Mutating a nanobody against an archease domain protein

The target was an archease domain-containing protein from Candidatus Altarchaeales, possibly one domain of a longer chain. The binding site lay mainly on beta strands, where hydrophobic side chains sat among polar and charged ones. The binder was a nanobody of 113 residues, numbered here sequentially and not by an antibody scheme. Nothing was measured in a laboratory: every structure and every effect came from computer prediction.

Target sequence: MEKFKFIDHISDLQFVAYGKTLNELFENCACAMFEGMMSEINVEEKFECSGNLISENLTDLLHDFLNELLFIFETEHRVFKKFIVDIKKNGNYNLNFIAAGDKSENYIVDVGIKGITYHGLSVEKKEIRGENFWEANVLCDI

Starting nanobody: DVQLVESGGGLVQPGGSLRLSCAASESISRFNFMAWYRQGPGEQRELVAVIWNNGGTKYADSVKGRFTISRDNAKNMVYLLMSNLRPEDTAVYYCNRSLLGPWGQGTQVTVSS

This is the structural model for those sequences.
Amino acid sequence: MEKFKFIDHISDLQFVAYGKTLNELFENCACAMFEGMMSEINVEEKFECSGNLISENLTDLLHDFLNELLFIFETEHRVFKKFIVDIKKNGNYNLNFIAAGDKSENYIVDVGIKGITYHGLSVEKKEIRGENFWEANVLCDI
Amino acid sequence: DVQLVESGGGLVQPGGSLRLSCAASESISRFNFMAWYRQGPGEQRELVAVIWNNGGTKYADSVKGRFTISRDNAKNMVYLLMSNLRPEDTAVYYCNRSLLGPWGQGTQVTVSS
């Protein structure tokens, strides 16, 4: 199963991501977002950050997660390559993450993402041949 | 910089249990997460388990259901309870507050067949 694929879009950056678990799905969405911004994907792991997010539903959780990473990119000048995500539901969804990468100045950022939109944003559990997987559709405003 | 000392390793038979300990020189409540890693003979170091300061945990697929990470903030200790041990769990085990190092000496776990 591929991790993600980019979708041709007239004015924005769109991808569909996949995961066998929610954790993998969110990790793959984060990877797709940064790979969509850069022509070079061999980012070194020299700096790390971590955080926690809470949301009532998975689409809000994904929206907030990707925008948090964008905020860190914009304010701390970091690009990320490796993500470790843990999502648990106890009433609300609780997401813990660790992200590792490098200073953005060491890389060429070709595409500026202004934010993650709610347009077409989805997180769905799907089943093929009795096996479950997760799929997300994401539109990044550029 | 914080000092982390791993202990509790040893020789154990398949199916056995061990509890590894990680003693910190500073309050571990200040760290966003703590983790256990391992490196087997001729292998790269791999993540085994993570515990976040809010109590969330994550495990490598190879140890899920057999290992439990925990922490005791009052004692500045992180633990890895390993049960149903297998020969492939043989490795030097390291704890860390970072994915990137630096690494301590670790504690050797040997599961003899």

At the start, the nanobody's CDR1 (N32, F33) met target S50 and I98. Its CDR2 (W52, N54, T57, K58) covered target I84 to K88 and N96 to I98, and also reached E27. Its CDR3 (S98, L99, L100) lay along target E45 to E48, with L99 touching target I84 and I98 as well. Each design added a mutation to the template, meaning the best sequence so far, and was compared with it.

1. S98G, in CDR3, was predicted to bind more weakly than the starting template. The serine had formed a hydrogen bond with target E48, whereas glycine, with no side chain, hardly reached it. Nanobody L99 gained some contact with E48, but this apparently did not replace the polar bond. The template kept S98.

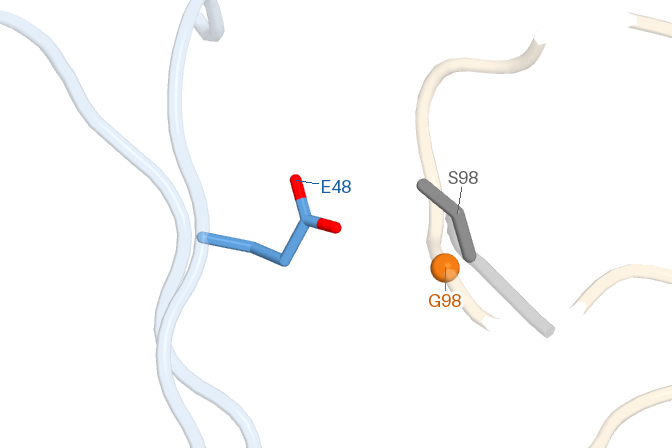
S98G beside target E48, with the old side chain in gray, the new one in orange and target residues in blue. Here and below, any dashes link polar atoms that lie close in one sampled model; the description keeps to bonds found in a majority of the models.

2. F33L, in CDR1, gave a design predicted to bind much more weakly. The phenylalanine ring had rested against target S50 and I98. With leucine, the nanobody could not be placed reliably, so there were no new contacts to interpret. Leucine is hydrophobic too, which suggested that the ring's size or flat shape mattered. F33 stayed.

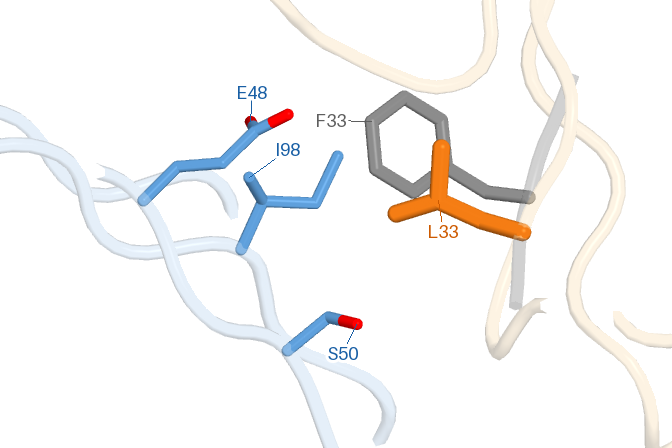
F33L with target E48, S50 and I98.

3. With F33Y, the nanobody was predicted to bind more tightly. Tyrosine kept the contacts with target S50 and I98 and added a hydrogen bond to target E48. A phenolic hydroxyl is a good donor for a carboxylate, so the gain probably came from adding that bond while preserving the ring. This design became the template.

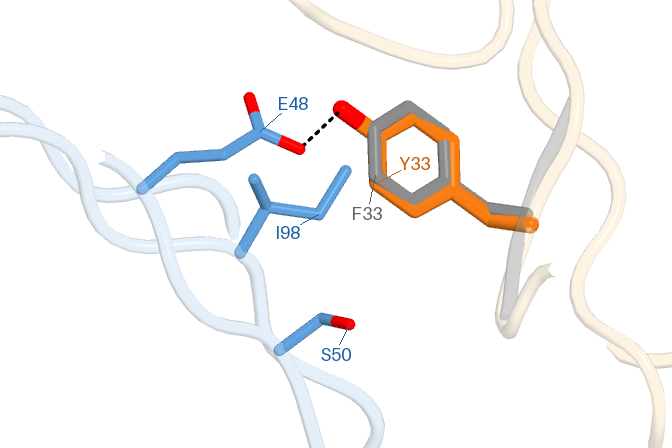
F33Y with target E48, S50 and I98.

4. W52F, in CDR2, was predicted to bind more weakly. Tryptophan and phenylalanine both lay against target D86, N96 and I98, so the residues contacted did not explain the difference. The smaller ring may have covered the surface less fully. The template retained W52.

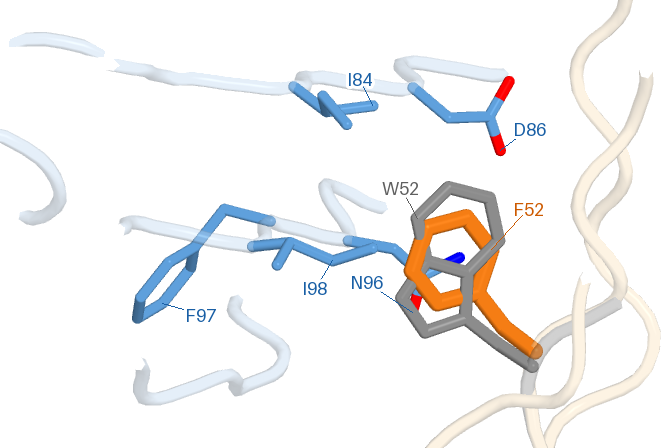
W52F with target I84, D86, N96, F97 and I98.

5. The S98V design was predicted to bind far more weakly. The serine's hydrogen bond to target E48 could not be made by valine, and no dependable model of the complex emerged. A branched, nonpolar side chain plausibly fitted poorly beside a carboxylate, although that could not be checked without a reliable structure. S98 was kept.

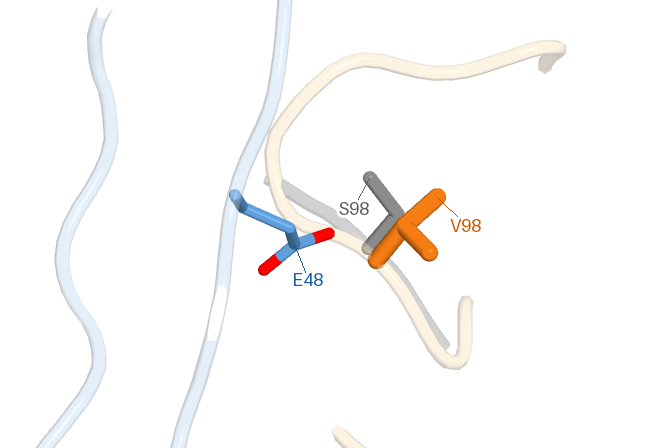
S98V beside target E48.

6. S98G, now on the template carrying Y33, was predicted to bind much more weakly. Glycine again gave up the hydrogen bond to target E48 and scarcely contacted that residue. The tyrosine, which bonded to the same glutamate in the template, was evidently no substitute for the serine. The template was unchanged.

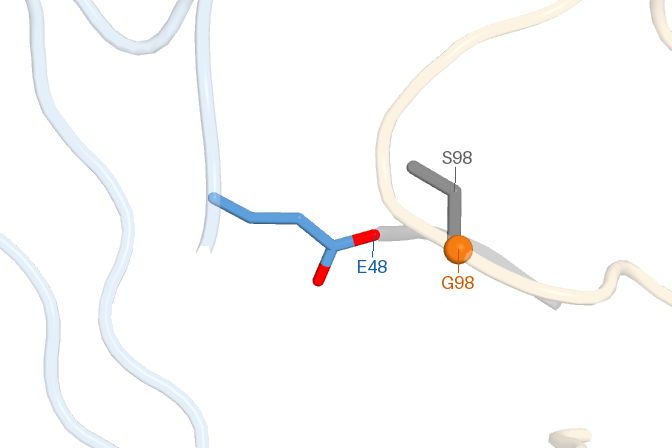
S98G beside target E48, on the template carrying Y33.

7. Y33N left the nanobody predicted to bind far more weakly, and its position on the target became uncertain. Tyrosine had bonded to target E48 while covering S50 and I98. Asparagine can donate hydrogen bonds, but it is shorter and has no ring. Together with the leucine result, this pointed to a need for an aromatic side chain, and Y33 remained.

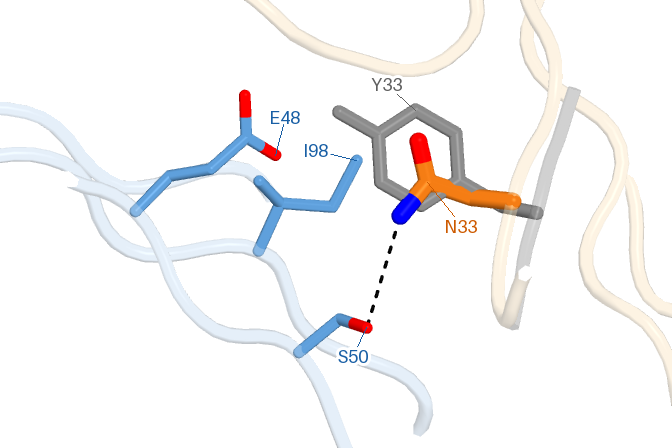
Y33N with target E48, S50 and I98.

8. For L100Q, in CDR3, the prediction was much weaker binding. Leucine had stretched across target E45, K46, F47 and E48. Glutamine held on to K46 and F47 and formed a hydrogen bond with the K46 backbone, but lost E45 and E48. Elsewhere, nanobody K58 lost contact with target D86. The new bond seemed a poor trade for broad nonpolar contact, and L100 stayed.

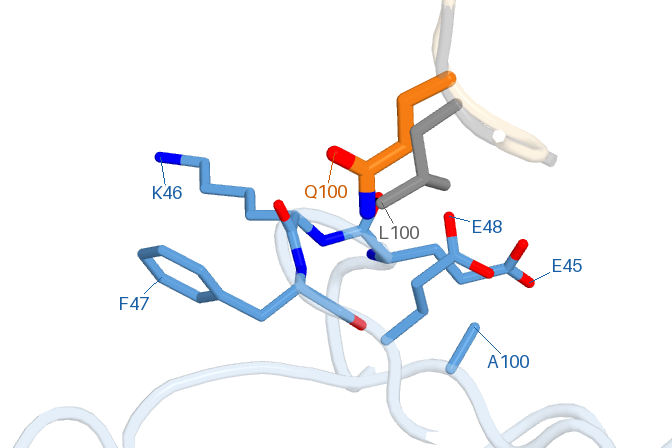
L100Q with target E45, K46, F47, E48 and A100.

9. G56D, in CDR2, was predicted to bind more tightly. Glycine had only grazed target N96, while aspartate formed hydrogen bonds with target N94 and N96, whose amide groups are natural partners for a carboxylate. It also brought a negative charge close to target D86, but the added contacts appeared to outweigh any repulsion. D56 joined Y33 in the template.

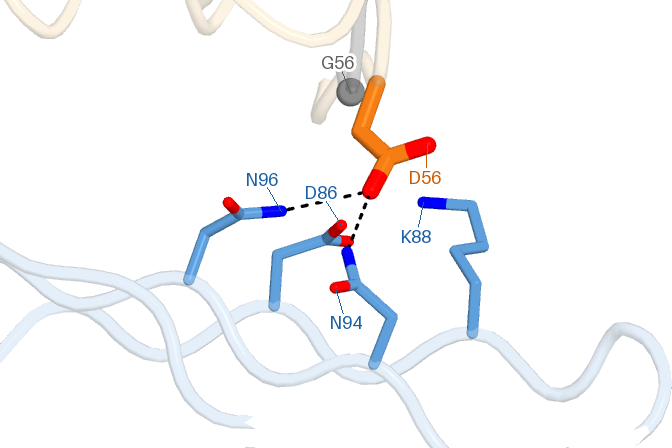
G56D with target D86, K88, N94 and N96.

10. With D56T, the design was predicted to bind much more weakly. The hydrogen bonds to target N94 and N96 disappeared, and threonine made only marginal contact with target D86, K88 and N96. Although it relieved the like-charge pairing, this side chain, branched close to the backbone, seemed unable to engage the surface. D56 was retained.

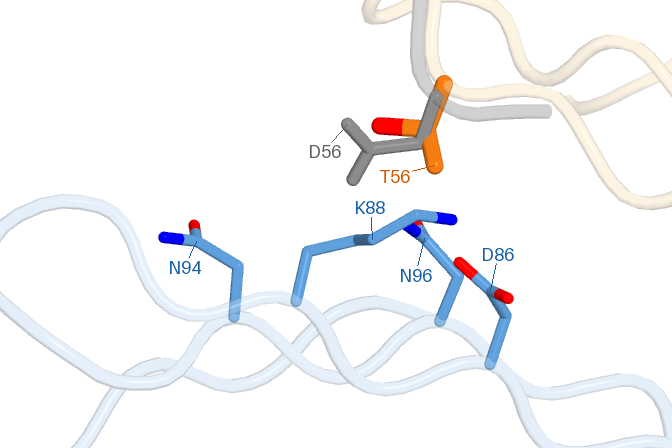
D56T with target D86, K88, N94 and N96.

11. K58L, in CDR2, produced a design predicted to bind more tightly. Lysine had formed a salt bridge with target E27, bonded to the backbone of V85 and lain against I84 and D86. Leucine kept only the D86 contact, but nanobody W52 gained a hydrogen bond to D86. The shorter, neutral side chain may have let the tryptophan settle better, and exposed salt bridges often contribute little because water competes for both charges. L58 was carried into the template.

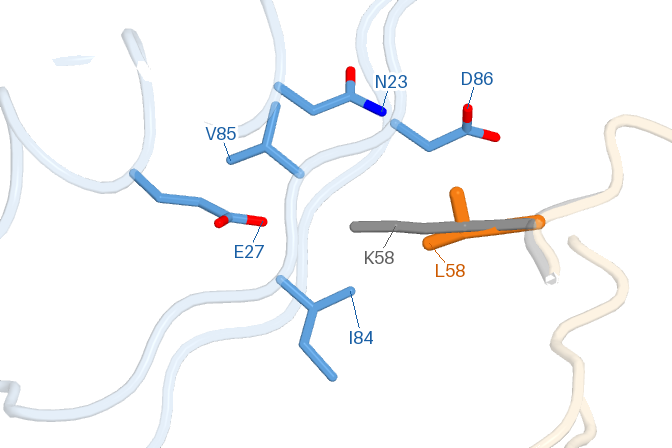
K58L with target N23, E27, I84, V85 and D86.

12. The L100G design was predicted to bind far more weakly. In place of leucine's contact with target E45 through E48, glycine just brushed E48. The hydrogen bonds from nanobody W52 to target D86 and from nanobody S98 to target E48 were lost as well, suggesting that the leucine helped to seat the wider interface. The template kept L100.

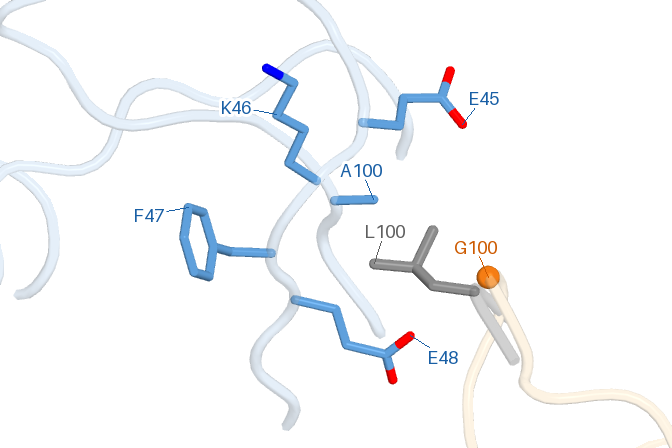
L100G with target E45, K46, F47, E48 and A100.

13. N32H, in CDR1, was predicted to bind about as tightly as the template. Histidine preserved asparagine's hydrogen bond to target S50, leaned against S50 and G51, and bonded to the G51 backbone. These additions brought no clear benefit, a reminder that extra contacts need not improve a design. N32 stayed.

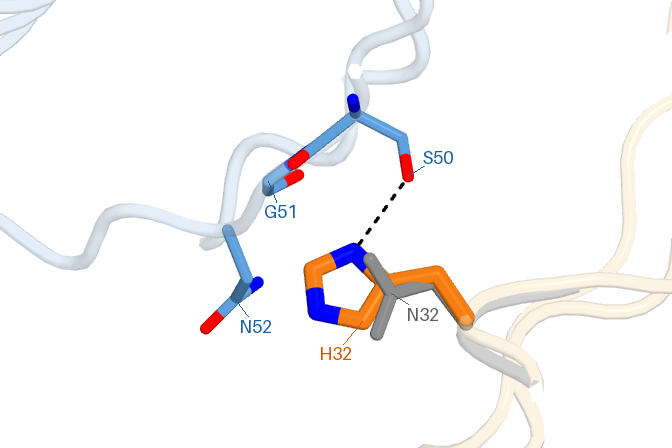
N32H with target S50, G51 and N52.

14. S98H was predicted to bind more weakly. Like serine, histidine formed a hydrogen bond with target E48, and it also pressed against that residue, so the contacts alone did not account for the decline. With the glycine and valine results, it suggested that this position needed a donor that was also small. S98 was retained.

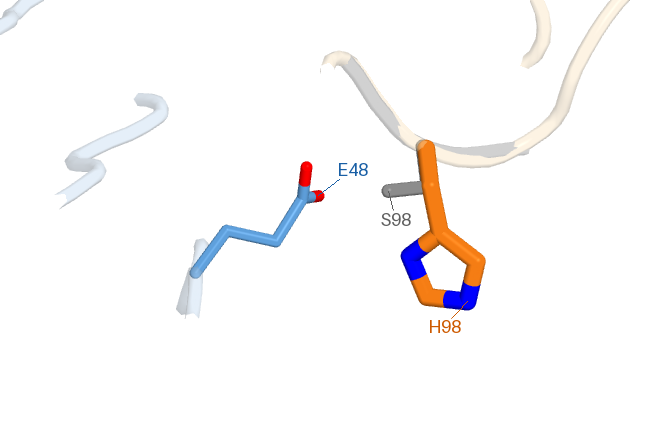
S98H beside target E48.

15. D56L left predicted binding essentially unchanged. Leucine gave up the hydrogen bonds to target N94 and N96, removed the like charge near D86, and lay against K88 and N94. Nanobody N54 switched its hydrogen bond from target N96 to N94. Aspartate and leucine both engaged N94, unlike glycine and threonine, so reaching this patch may have mattered more than polarity. The template kept D56.

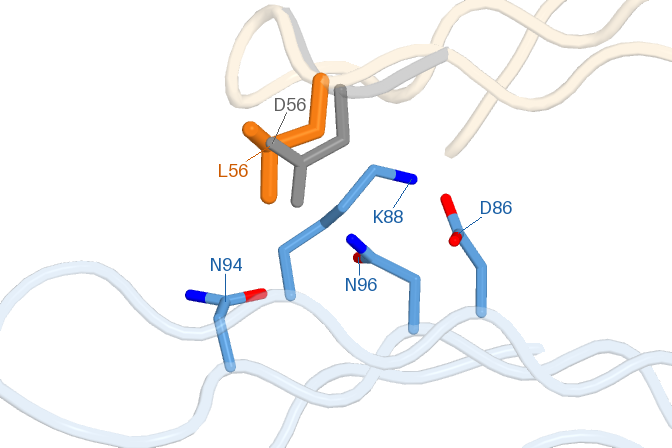
D56L with target D86, K88, N94 and N96.

16. With R97N, in CDR3, the nanobody was predicted to bind about as tightly as before. Both arginine and asparagine were at the very fringe of target E48. The arginine had formed no salt bridge there, which probably explained why its charge was dispensable. R97 remained.

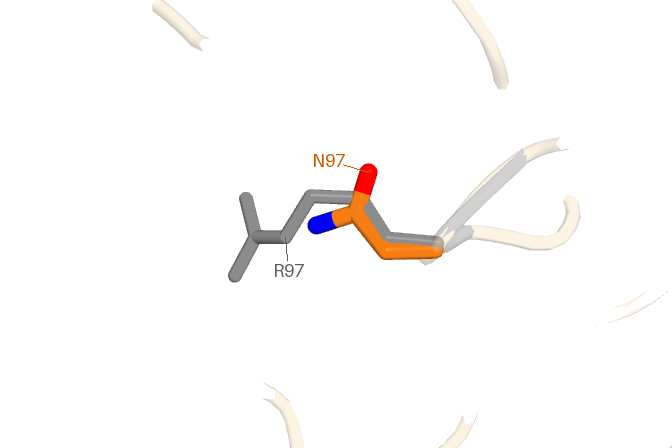
R97N, with no target residue close enough to be drawn.

17. L58R was predicted to bind more weakly. Leucine had touched only target D86, whereas arginine restored the lysine's pattern: a salt bridge with E27, a hydrogen bond to the V85 backbone, and contact with I84 and D86. Nanobody W52 lost its hydrogen bond to target D86. That bond had come with leucine and was absent with either long, basic residue, supporting the idea that position 58 acted through the tryptophan. L58 stayed.

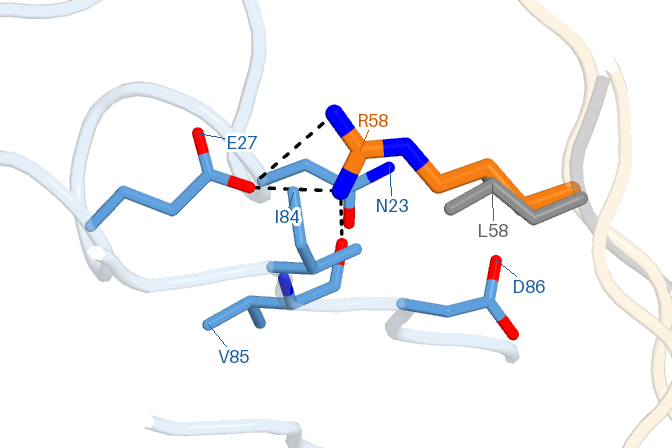
L58R with target N23, E27, I84, V85 and D86.

The best design overall was design 11, carrying F33Y+G56D+K58L. It was predicted to bind much more tightly than the starting nanobody, and its interface was modelled with confidence.

Final nanobody: DVQLVESGGGLVQPGGSLRLSCAASESISRFNYMAWYRQGPGEQRELVAVIWNNGDTLYADSVKGRFTISRDNAKNMVYLLMSNLRPEDTAVYYCNRSLLGPWGQGTQVTVSS

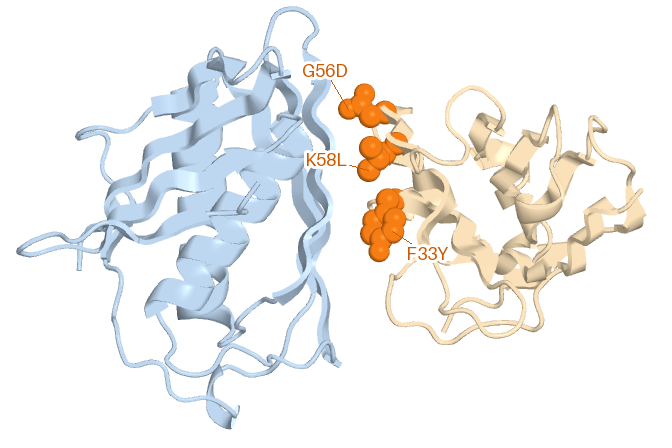
The whole final complex, with the target in pale blue, the nanobody in pale orange and the side chains that differ from the start as orange spheres.

Around target E48, the predictions favored hydrogen bond donors of the right shape: tyrosine at nanobody position 33, whose ring also covered target S50 and I98, and a small serine at position 98. Beside them, leucine at position 100 spanned target E45 to E48. Nanobody L99 added a backbone bond to E48 and contact with target I84 and I98, though it was never varied.

Around target D86, N94 and N96, the predictions favored tryptophan at nanobody position 52, a neutral leucine at 58, and a side chain at 56 that reached N94, either aspartate or leucine. Nanobody N54, T57 and framework L47 also contacted the target but went untested. Positions 32 and 97 each tolerated the substitution tried.

The changes to avoid, on these predictions, were losing the ring at nanobody position 33, shrinking W52 to phenylalanine, removing or enlarging the side chain of S98, and putting glutamine or glycine at 100. Glycine and threonine at 56 were also disfavored, as were long, basic residues at 58, despite their salt bridge to target E27.